Side-chain swaps in a minibinder against a Pseudomonas DUF6957 protein

The target was a DUF6957 domain-containing protein from Pseudomonas. Its site combined hydrophobic helices, several strands and loops rich in aromatic and charged residues. All structures and outcomes here were computed predictions, with no experimental check.

Target sequence: MNLSQLTDFFDRQYTPLDGCSLSAREAEIAVREKLPSRPFCLVKHWTILDLQVSADELEALRSRGLEPVMVYASSVVLDSRGRYQPGDWVRSSFHTSHGPPGFFITKNTVYLLLGMGKRQVITMADLNALTGQ

Starting binder: MSPALLALFERAQREGLALARQLRADYEAGRITLRQARRIHQRGEKAFMAEHRAAFRGPAREELDSNREKLRFLYNFGIINIFIDLDDDDDQ

The two are predicted to dock like this:
Amino acid sequence: MNLSQLTDFFDRQYTPLDGCSLSAREAEIAVREKLPSRPFCLVKHWTILDLQVSADELEALRSRGLEPVMVYASSVVLDSRGRYQPGDWVRSSFHTSHGPPGFFITKNTVYLLLGMGKRQVITMADLNALTGQ
Amino acid sequence: MSPALLALFERAQREGLALARQLRADYEAGRITLRQARRIHQRGEKAFMAEHRAAFRGPAREELDSNREKLRFLYNFGIINIFIDLDDDDDQ
């Protein structure tokens, strides 16, 4: 990857998004009420990543009930399984379904997206440039 | 964006990716778990951020702080991409 490709990646437009406006405590209560047996992770400073994958890769994911979408968050607030310390970053697994606004649901974990975040496409060109391909 | 910050972005991407590649190899060889790989990479990112922030002063530090989350994302993009086929939620 070169500096021009890096600069272009960071200058690419993204979609600002509102997440959950609840406090961390209120959000914990809400997720326990709506999805009482599901592990959860409260996060801040999050980005929903739409991965531009090949048609074959998309079909393979969808045959498993998955979408090529994940969330990256730079600040975990609380992980119900204790996997992370507050302020750790996290990357989710692939998305399986939508819940209420601010809920990002994967196979085993509900990510509750606190406050403002963004949505950004990562193209195959981006993946290749950032990995040195 | 200043040349110093652009150089730091390039370094973050390079170092974060190199670490992620090493960790993937260690994971495939059975030397570490996925959870251990993630923890090691988090420590590397924290050390990288602390080291380089300490070296920036005045207006340069303000510029770095304004781009902190982009810098962290770039460092962590390597492990996001290299481990994209693995489901962190299920590792344990």

The 92-residue binder had three helices and an acidic tail. Helix 1 met target Leu130 and Thr131, helix 2 lay against target Asp88 and Trp89, and helix 3 covered target Phe9, Phe10 and Tyr72. The tail ran along target Arg91 and Ser93. Each candidate was made from the best design so far, called the parent.

For E10Q/L34Y, the predicted binding verdict was favorable. In binder helix 1, Glu10 had only grazed target Leu3 and Leu6, whereas Gln10, whose amide can donate hydrogen bonds, bonded to the backbone of target Met1. Binder Tyr34, in helix 2, merely brushed target Arg91. Neither swap was tested alone, and both passed into the new parent.

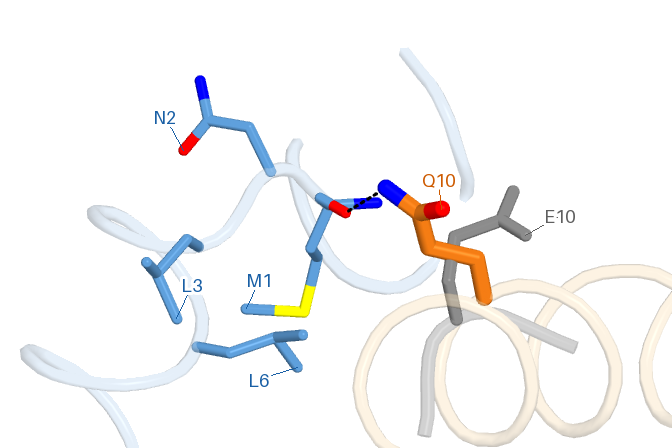
E10Q is shown near target Met1, Leu3 and Leu6, with the old side chain gray, the new one orange and target residues blue. Dashes in these pictures mark polar contacts in a single prediction; the text goes by what most predictions agree on, which may be fewer bonds.

Q42I/R72V was predicted to be neutral for binding, so the parent stayed. In binder helix 2, Ile42 rested against target Asp88 and Trp89 as glutamine had. In helix 3, valine gave up arginine's hydrogen bond to the backbone of target Ser74, suggesting that this bond was dispensable.

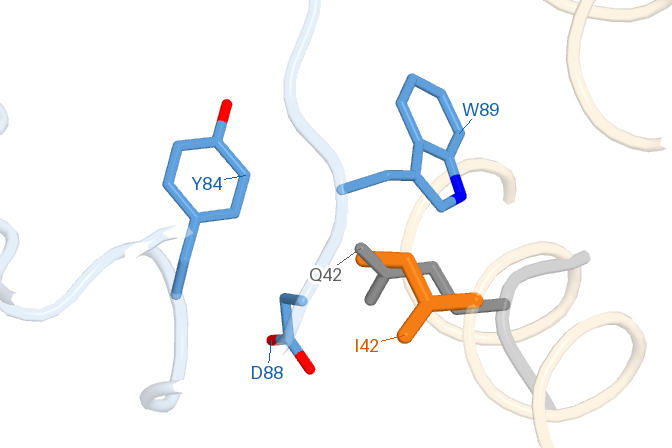
Q42I is shown beside target Tyr84, Asp88 and Trp89.

Modelled binding under Q42N/E69G was preserved, and neither swap was kept. The shorter binder Asn42 lost touch with target Asp88 but hydrogen-bonded to target Trp89. Binder Gly69, in helix 3, dropped glutamate's bond to target Ser74 without evident net cost.

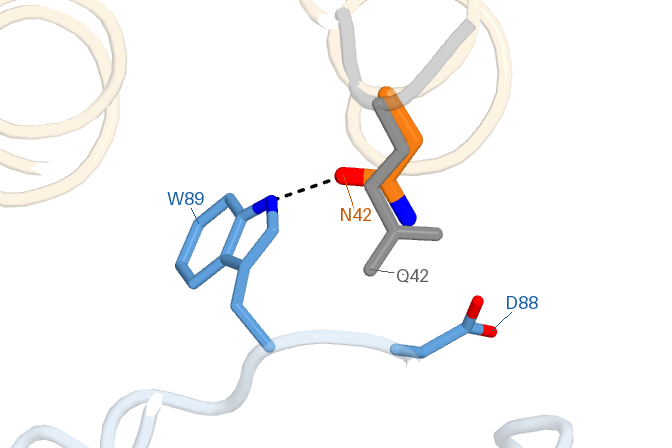
Q42N is shown beside target Asp88 and Trp89.

In predicted binding, the Q13N/I84L candidate was essentially unchanged, and the parent remained. Binder Asn13, in helix 1, still bonded to the target backbone at Leu130 but no longer at Met1 or Ala129. At the base of the tail, binder Leu84 kept a hydrophobic contact with target Met70 and added target Leu51.

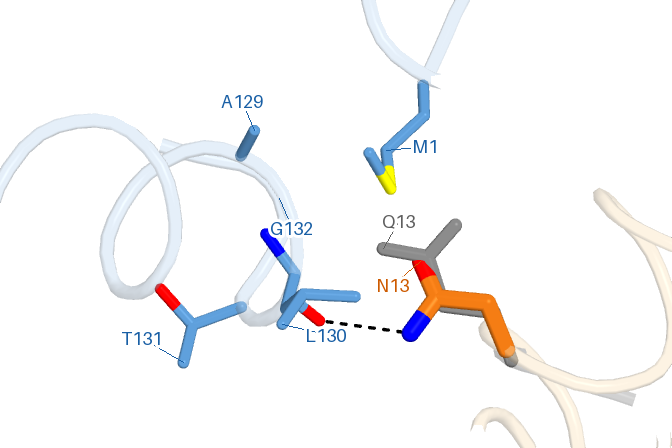
Q13N is shown with target Met1, Ala129 and Leu130.

In the K46V/F73D candidate, the computed interaction was weakened, and the swaps were discarded. Binder Val46, in helix 2, lost lysine's salt bridge to target Asp88. Binder Asp73, in helix 3, hydrogen-bonded to target Tyr72 but abandoned target Phe9 and Phe10. Either the broken ion pair or a charge placed among aromatic rings could have been responsible.

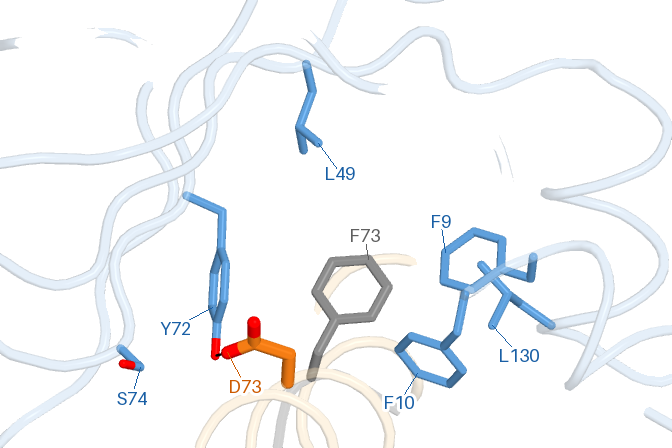
F73D is shown among target Phe9, Phe10 and Tyr72.

Following R38I/N76T, the target was expected to be bound about as well as by the parent, which was retained. Binder Ile38, in helix 2, lost hydrogen bonds to target Tyr84 and the Trp89 backbone, while binder Thr76, in helix 3, lost those to target Tyr72 and Trp89. Both still leaned on that tryptophan, so covering it may have mattered more than bonding to it.

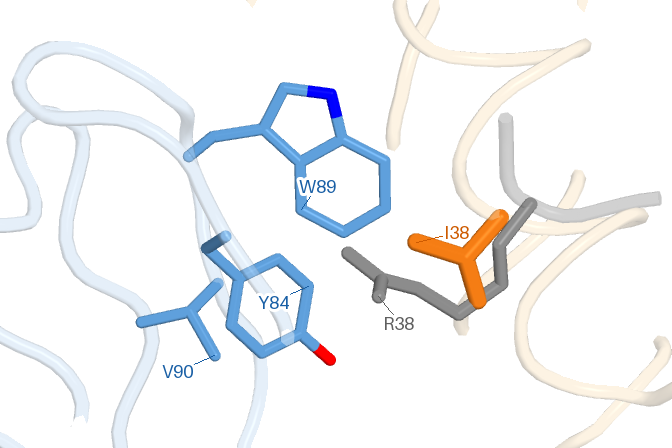
R38I is shown with target Tyr84, Trp89 and Val90.

For K70V/D88Q, the modelled verdict was unfavorable, leaving the parent in place. Binder Val70, in helix 3, touched target Phe10 as lysine had. In the binder's tail, Asp88 had rested against target Arg91, which Gln88 only skimmed. Removing a negative charge beside arginine may have hurt, as may valine's poor fit to a helix.

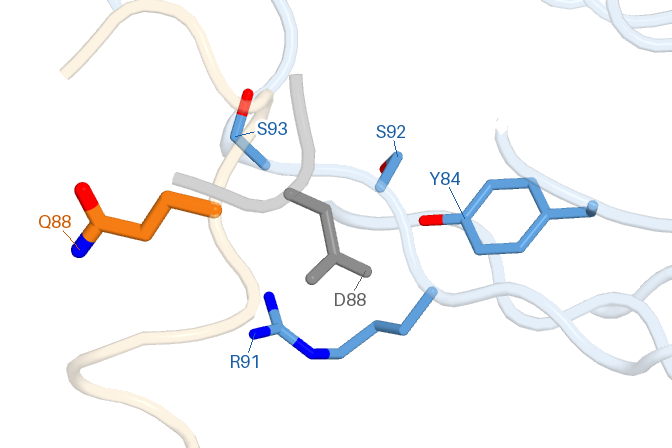
D88Q is shown near target Tyr84, Arg91 and Ser93.

A7R/G78A/N81S/D88E was predicted to be favorable for binding and became the parent. One carbon longer than aspartate, binder Glu88 formed a salt bridge with target Arg91, a hydrogen bond with target Tyr84 and a backbone bond with target Ser93. In the binder's helices, Arg7 and Ala78 made no lasting target contact, and Ser81 had less hold on target Thr131 than asparagine. Glutamate's reach offered the most visible explanation, although it was not isolated.

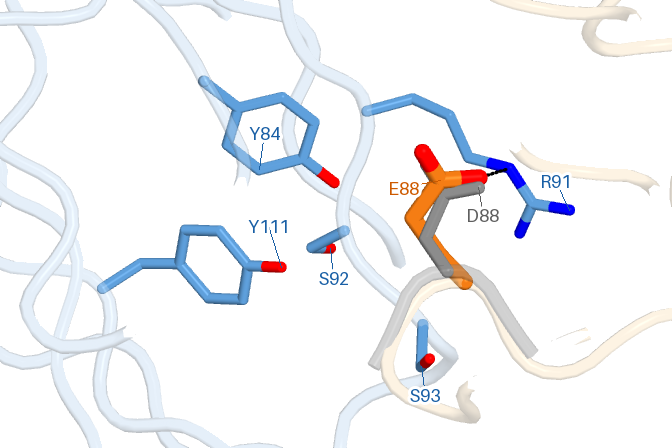
D88E is shown near target Tyr84, Arg91 and Ser93.

Computed binding under Q42I/R72K was preserved, and the parent stood. Binder Ile42 traded a hydrogen bond to target Asp88 for added contact with target Tyr84. Binder Lys72 lay against target Ser74 without arginine's bond to its backbone. Both positions again appeared tolerant.

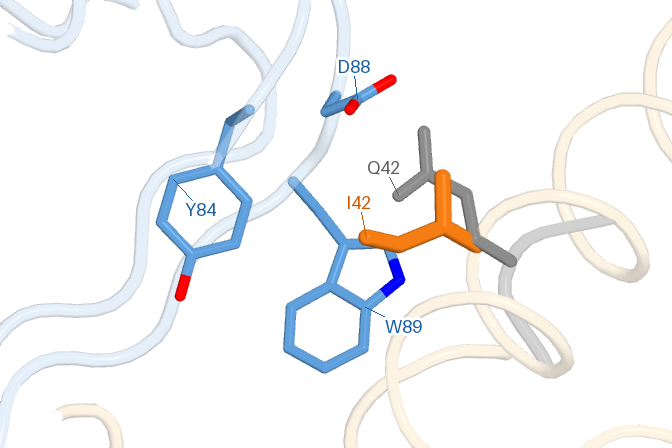
Q42I is shown with target Tyr84, Asp88 and Trp89.

In predicted binding, the Y34W/F73W candidate was impaired, so it was dropped. Binder Trp34 scarcely reached target Trp89. Binder Trp73 kept target Phe9 and Tyr72 but exchanged target Phe10 for Leu130, and binder Gln10 lost its bond to target Met1. The larger ring at binder position 73 may have shifted the fit.

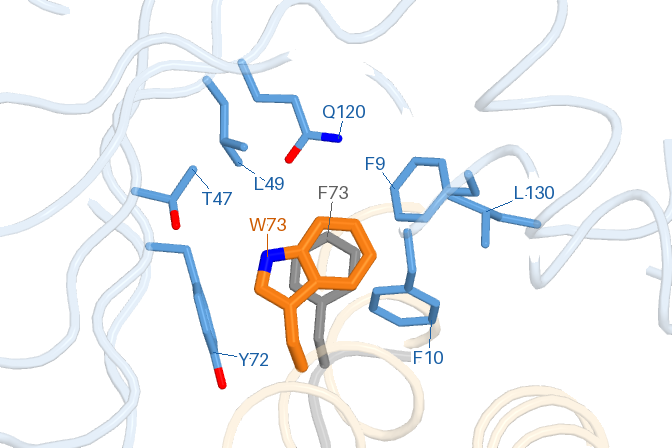
F73W is shown among target Phe9, Phe10, Tyr72 and Leu130.

In the Q13D/K70R/F73Y/E88D candidate, the modelled interaction was preserved, with no change of parent. Binder Tyr73 kept phenylalanine's aromatic partners, touched target Leu49 and hydrogen-bonded to target Gln120, while binder Arg70 added a salt bridge to target Asp11. However, binder Asp13 bonded only to target Met1, and binder Asp88 lost glutamate's salt bridge and hydrogen bonds. Gains and losses may have cancelled.

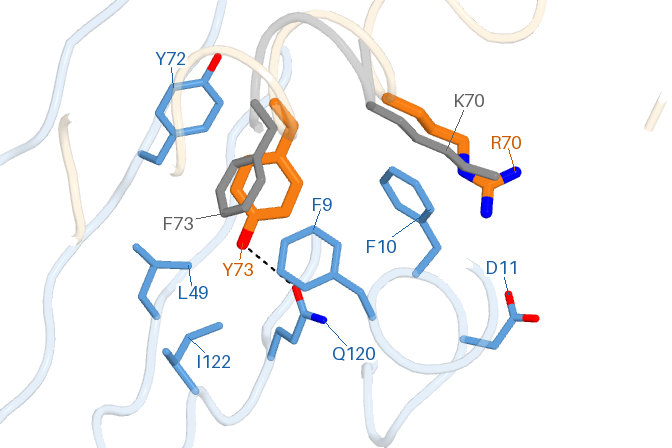
F73Y and K70R are shown with target Phe9, Phe10, Asp11, Tyr72 and Gln120.

Following Q13Y/Y34D, the target was expected to be bound far worse than by the parent, which was kept. Binder Tyr13 pressed against target Met1, Leu6 and Leu130 but lost the bonds to the target backbone at Ala129 and Leu130. Binder Asp34 had no stable target partner. Those bonds had also vanished in the neutral candidate carrying Q13D, so their loss alone did not explain the large drop.

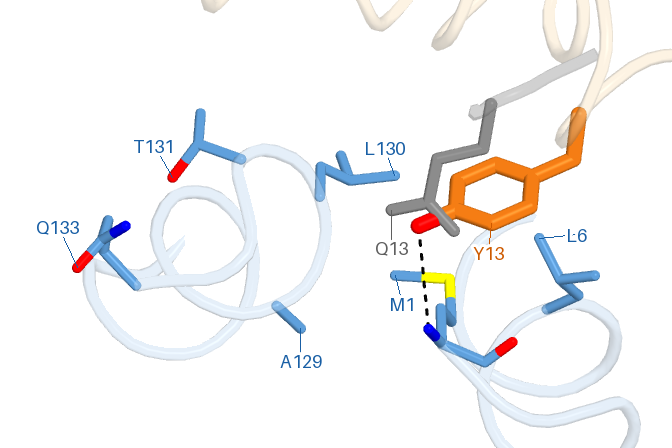
Q13Y is shown with target Met1, Leu6, Ala129 and Leu130.

For L6Q/E88W, the computed verdict was unfavorable, and neither swap was retained. In helix 1, polar binder Gln6 largely withdrew from target Leu3. Binder Trp88 kept the backbone bond to target Ser93 but lost the acid's links to target Tyr84 and Arg91. Each swap plausibly removed a good chemical match.

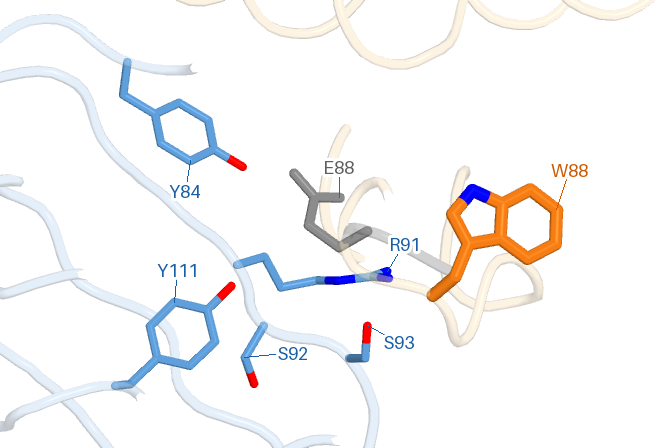
E88W is shown near target Tyr84, Arg91 and Ser93.

Q10V/F73W was predicted to be unfavorable for binding and was set aside. Binder Val10 touched target Leu3 in place of the hydrogen bond to target Met1, and binder Trp73 again lost target Phe10. Two setbacks involving F73W suggested that the ring was too large, though each came with another swap.

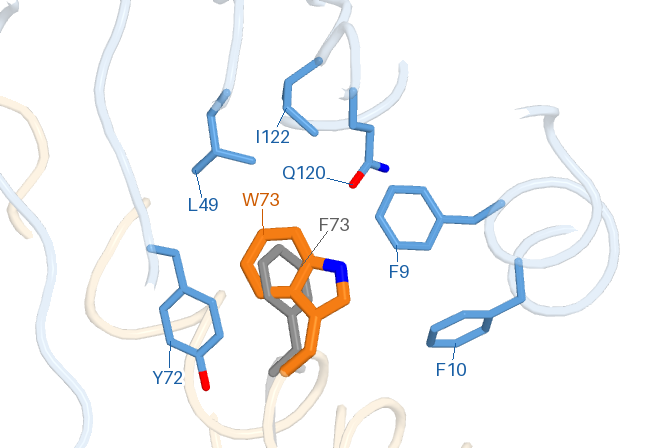
F73W is shown among target Phe9, Phe10, Leu49 and Tyr72.

Modelled binding under E45L/K70Q was impaired, so the parent remained. Binder Leu45, in helix 2, lost a marginal contact with target Trp89, while binder Gln70 still met target Phe10. These contacts explained little. A positive charge near target Asp11 may have been useful, since valine and glutamine at binder position 70 appeared in poorer candidates and arginine in a neutral one.

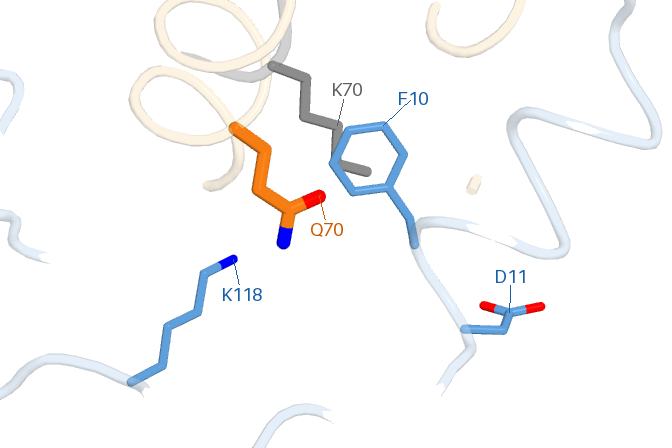
K70Q is shown with target Phe10, Asp11 and Lys118.

In predicted binding, the I82H/I84L candidate was improved, and it became the parent. Binder His82, in helix 3, had no persistent target contact, like the isoleucine before it. Binder Leu84 only brushed target Leu51, Met70 and Arg91, where isoleucine had sat against target Met70 and Phe94. Binder Gln42 gained a hydrogen bond to target Trp89, but the contacts gave no clear reason for the improvement.

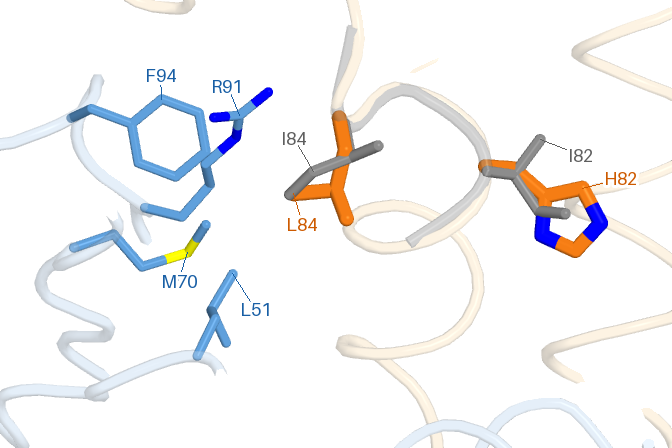
I84L and I82H are shown with target Leu51, Met70, Arg91 and Phe94.

In the F9I/S81N/E88L/D89Q candidate, the computed interaction was greatly weakened, and the parent stayed. Binder Ile9, in helix 1, kept target Leu6 and Phe10, and binder Asn81 settled back onto target Thr131. In the tail, binder Leu88 lost the salt bridge to target Arg91. Binder Asp89 had formed salt bridges with target Arg81 and Arg83 and hydrogen bonds with target Ser93, Thr106, Thr109 and Tyr111, and Gln89 kept none. Stripping both acids from this arginine-rich region was the likeliest cause, although the swaps were not separated.

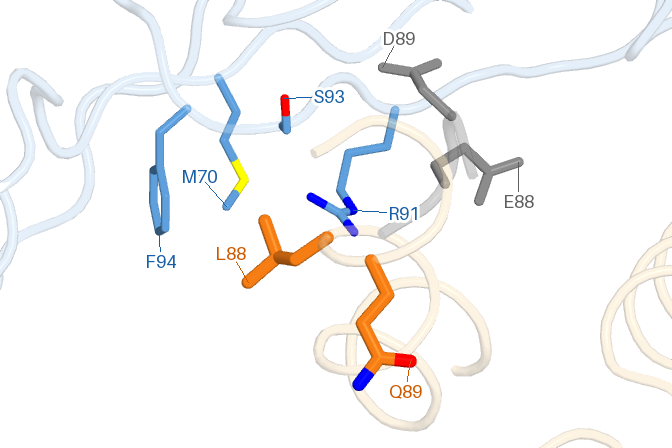
D89Q and E88L are shown with target Met70, Arg91, Ser93 and Phe94, with the old binder overlaid on the new pose.

The best design was therefore the I82H/I84L candidate, carrying A7R/E10Q/L34Y/G78A/N81S/I82H/I84L/D88E in all. It was predicted to bind far better than the start, with a confidently modelled interface.

Final binder: MSPALLRLFQRAQREGLALARQLRADYEAGRITYRQARRIHQRGEKAFMAEHRAAFRGPAREELDSNREKLRFLYNFAIISHFLDLDEDDDQ

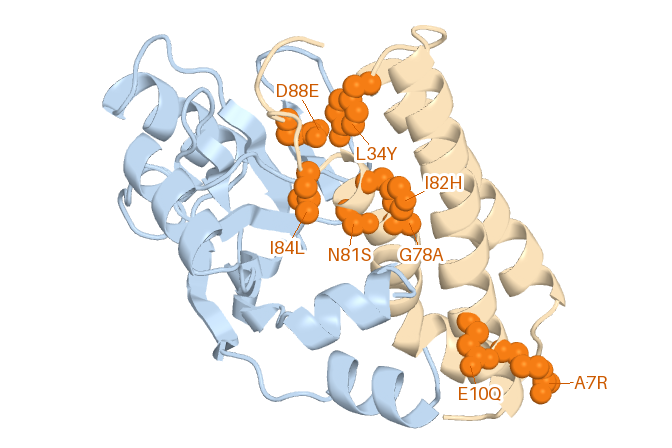
The whole final complex is shown with the target pale blue, the binder pale orange and side chains that differ from the start as orange spheres.

Taken together, the predictions favored a binder with an acidic tail and a hydrophobic helical face. In the tail, they favored Glu88 reaching target Tyr84 and Arg91, and Asp89 among the target's arginines and hydroxyl groups. On the helices, they favored phenylalanine, or perhaps tyrosine, at binder position 73 against target Phe9, Phe10 and Tyr72, with lysine or arginine at position 70. Hydrophobic binder residues 6 and 9 met the target's first helix, and glutamines at 10 and 13 supplied bonds to its backbone.

Binder positions 38, 42 and 76 tolerated swaps that kept target Trp89 covered, and the bonds from positions 69 and 72 seemed optional. With the caution that every swap came in combination, the predictions argued against uncharged residues at binder positions 70, 88 and 89, aspartate or tryptophan at 73, and the pairing of Tyr13 with Asp34.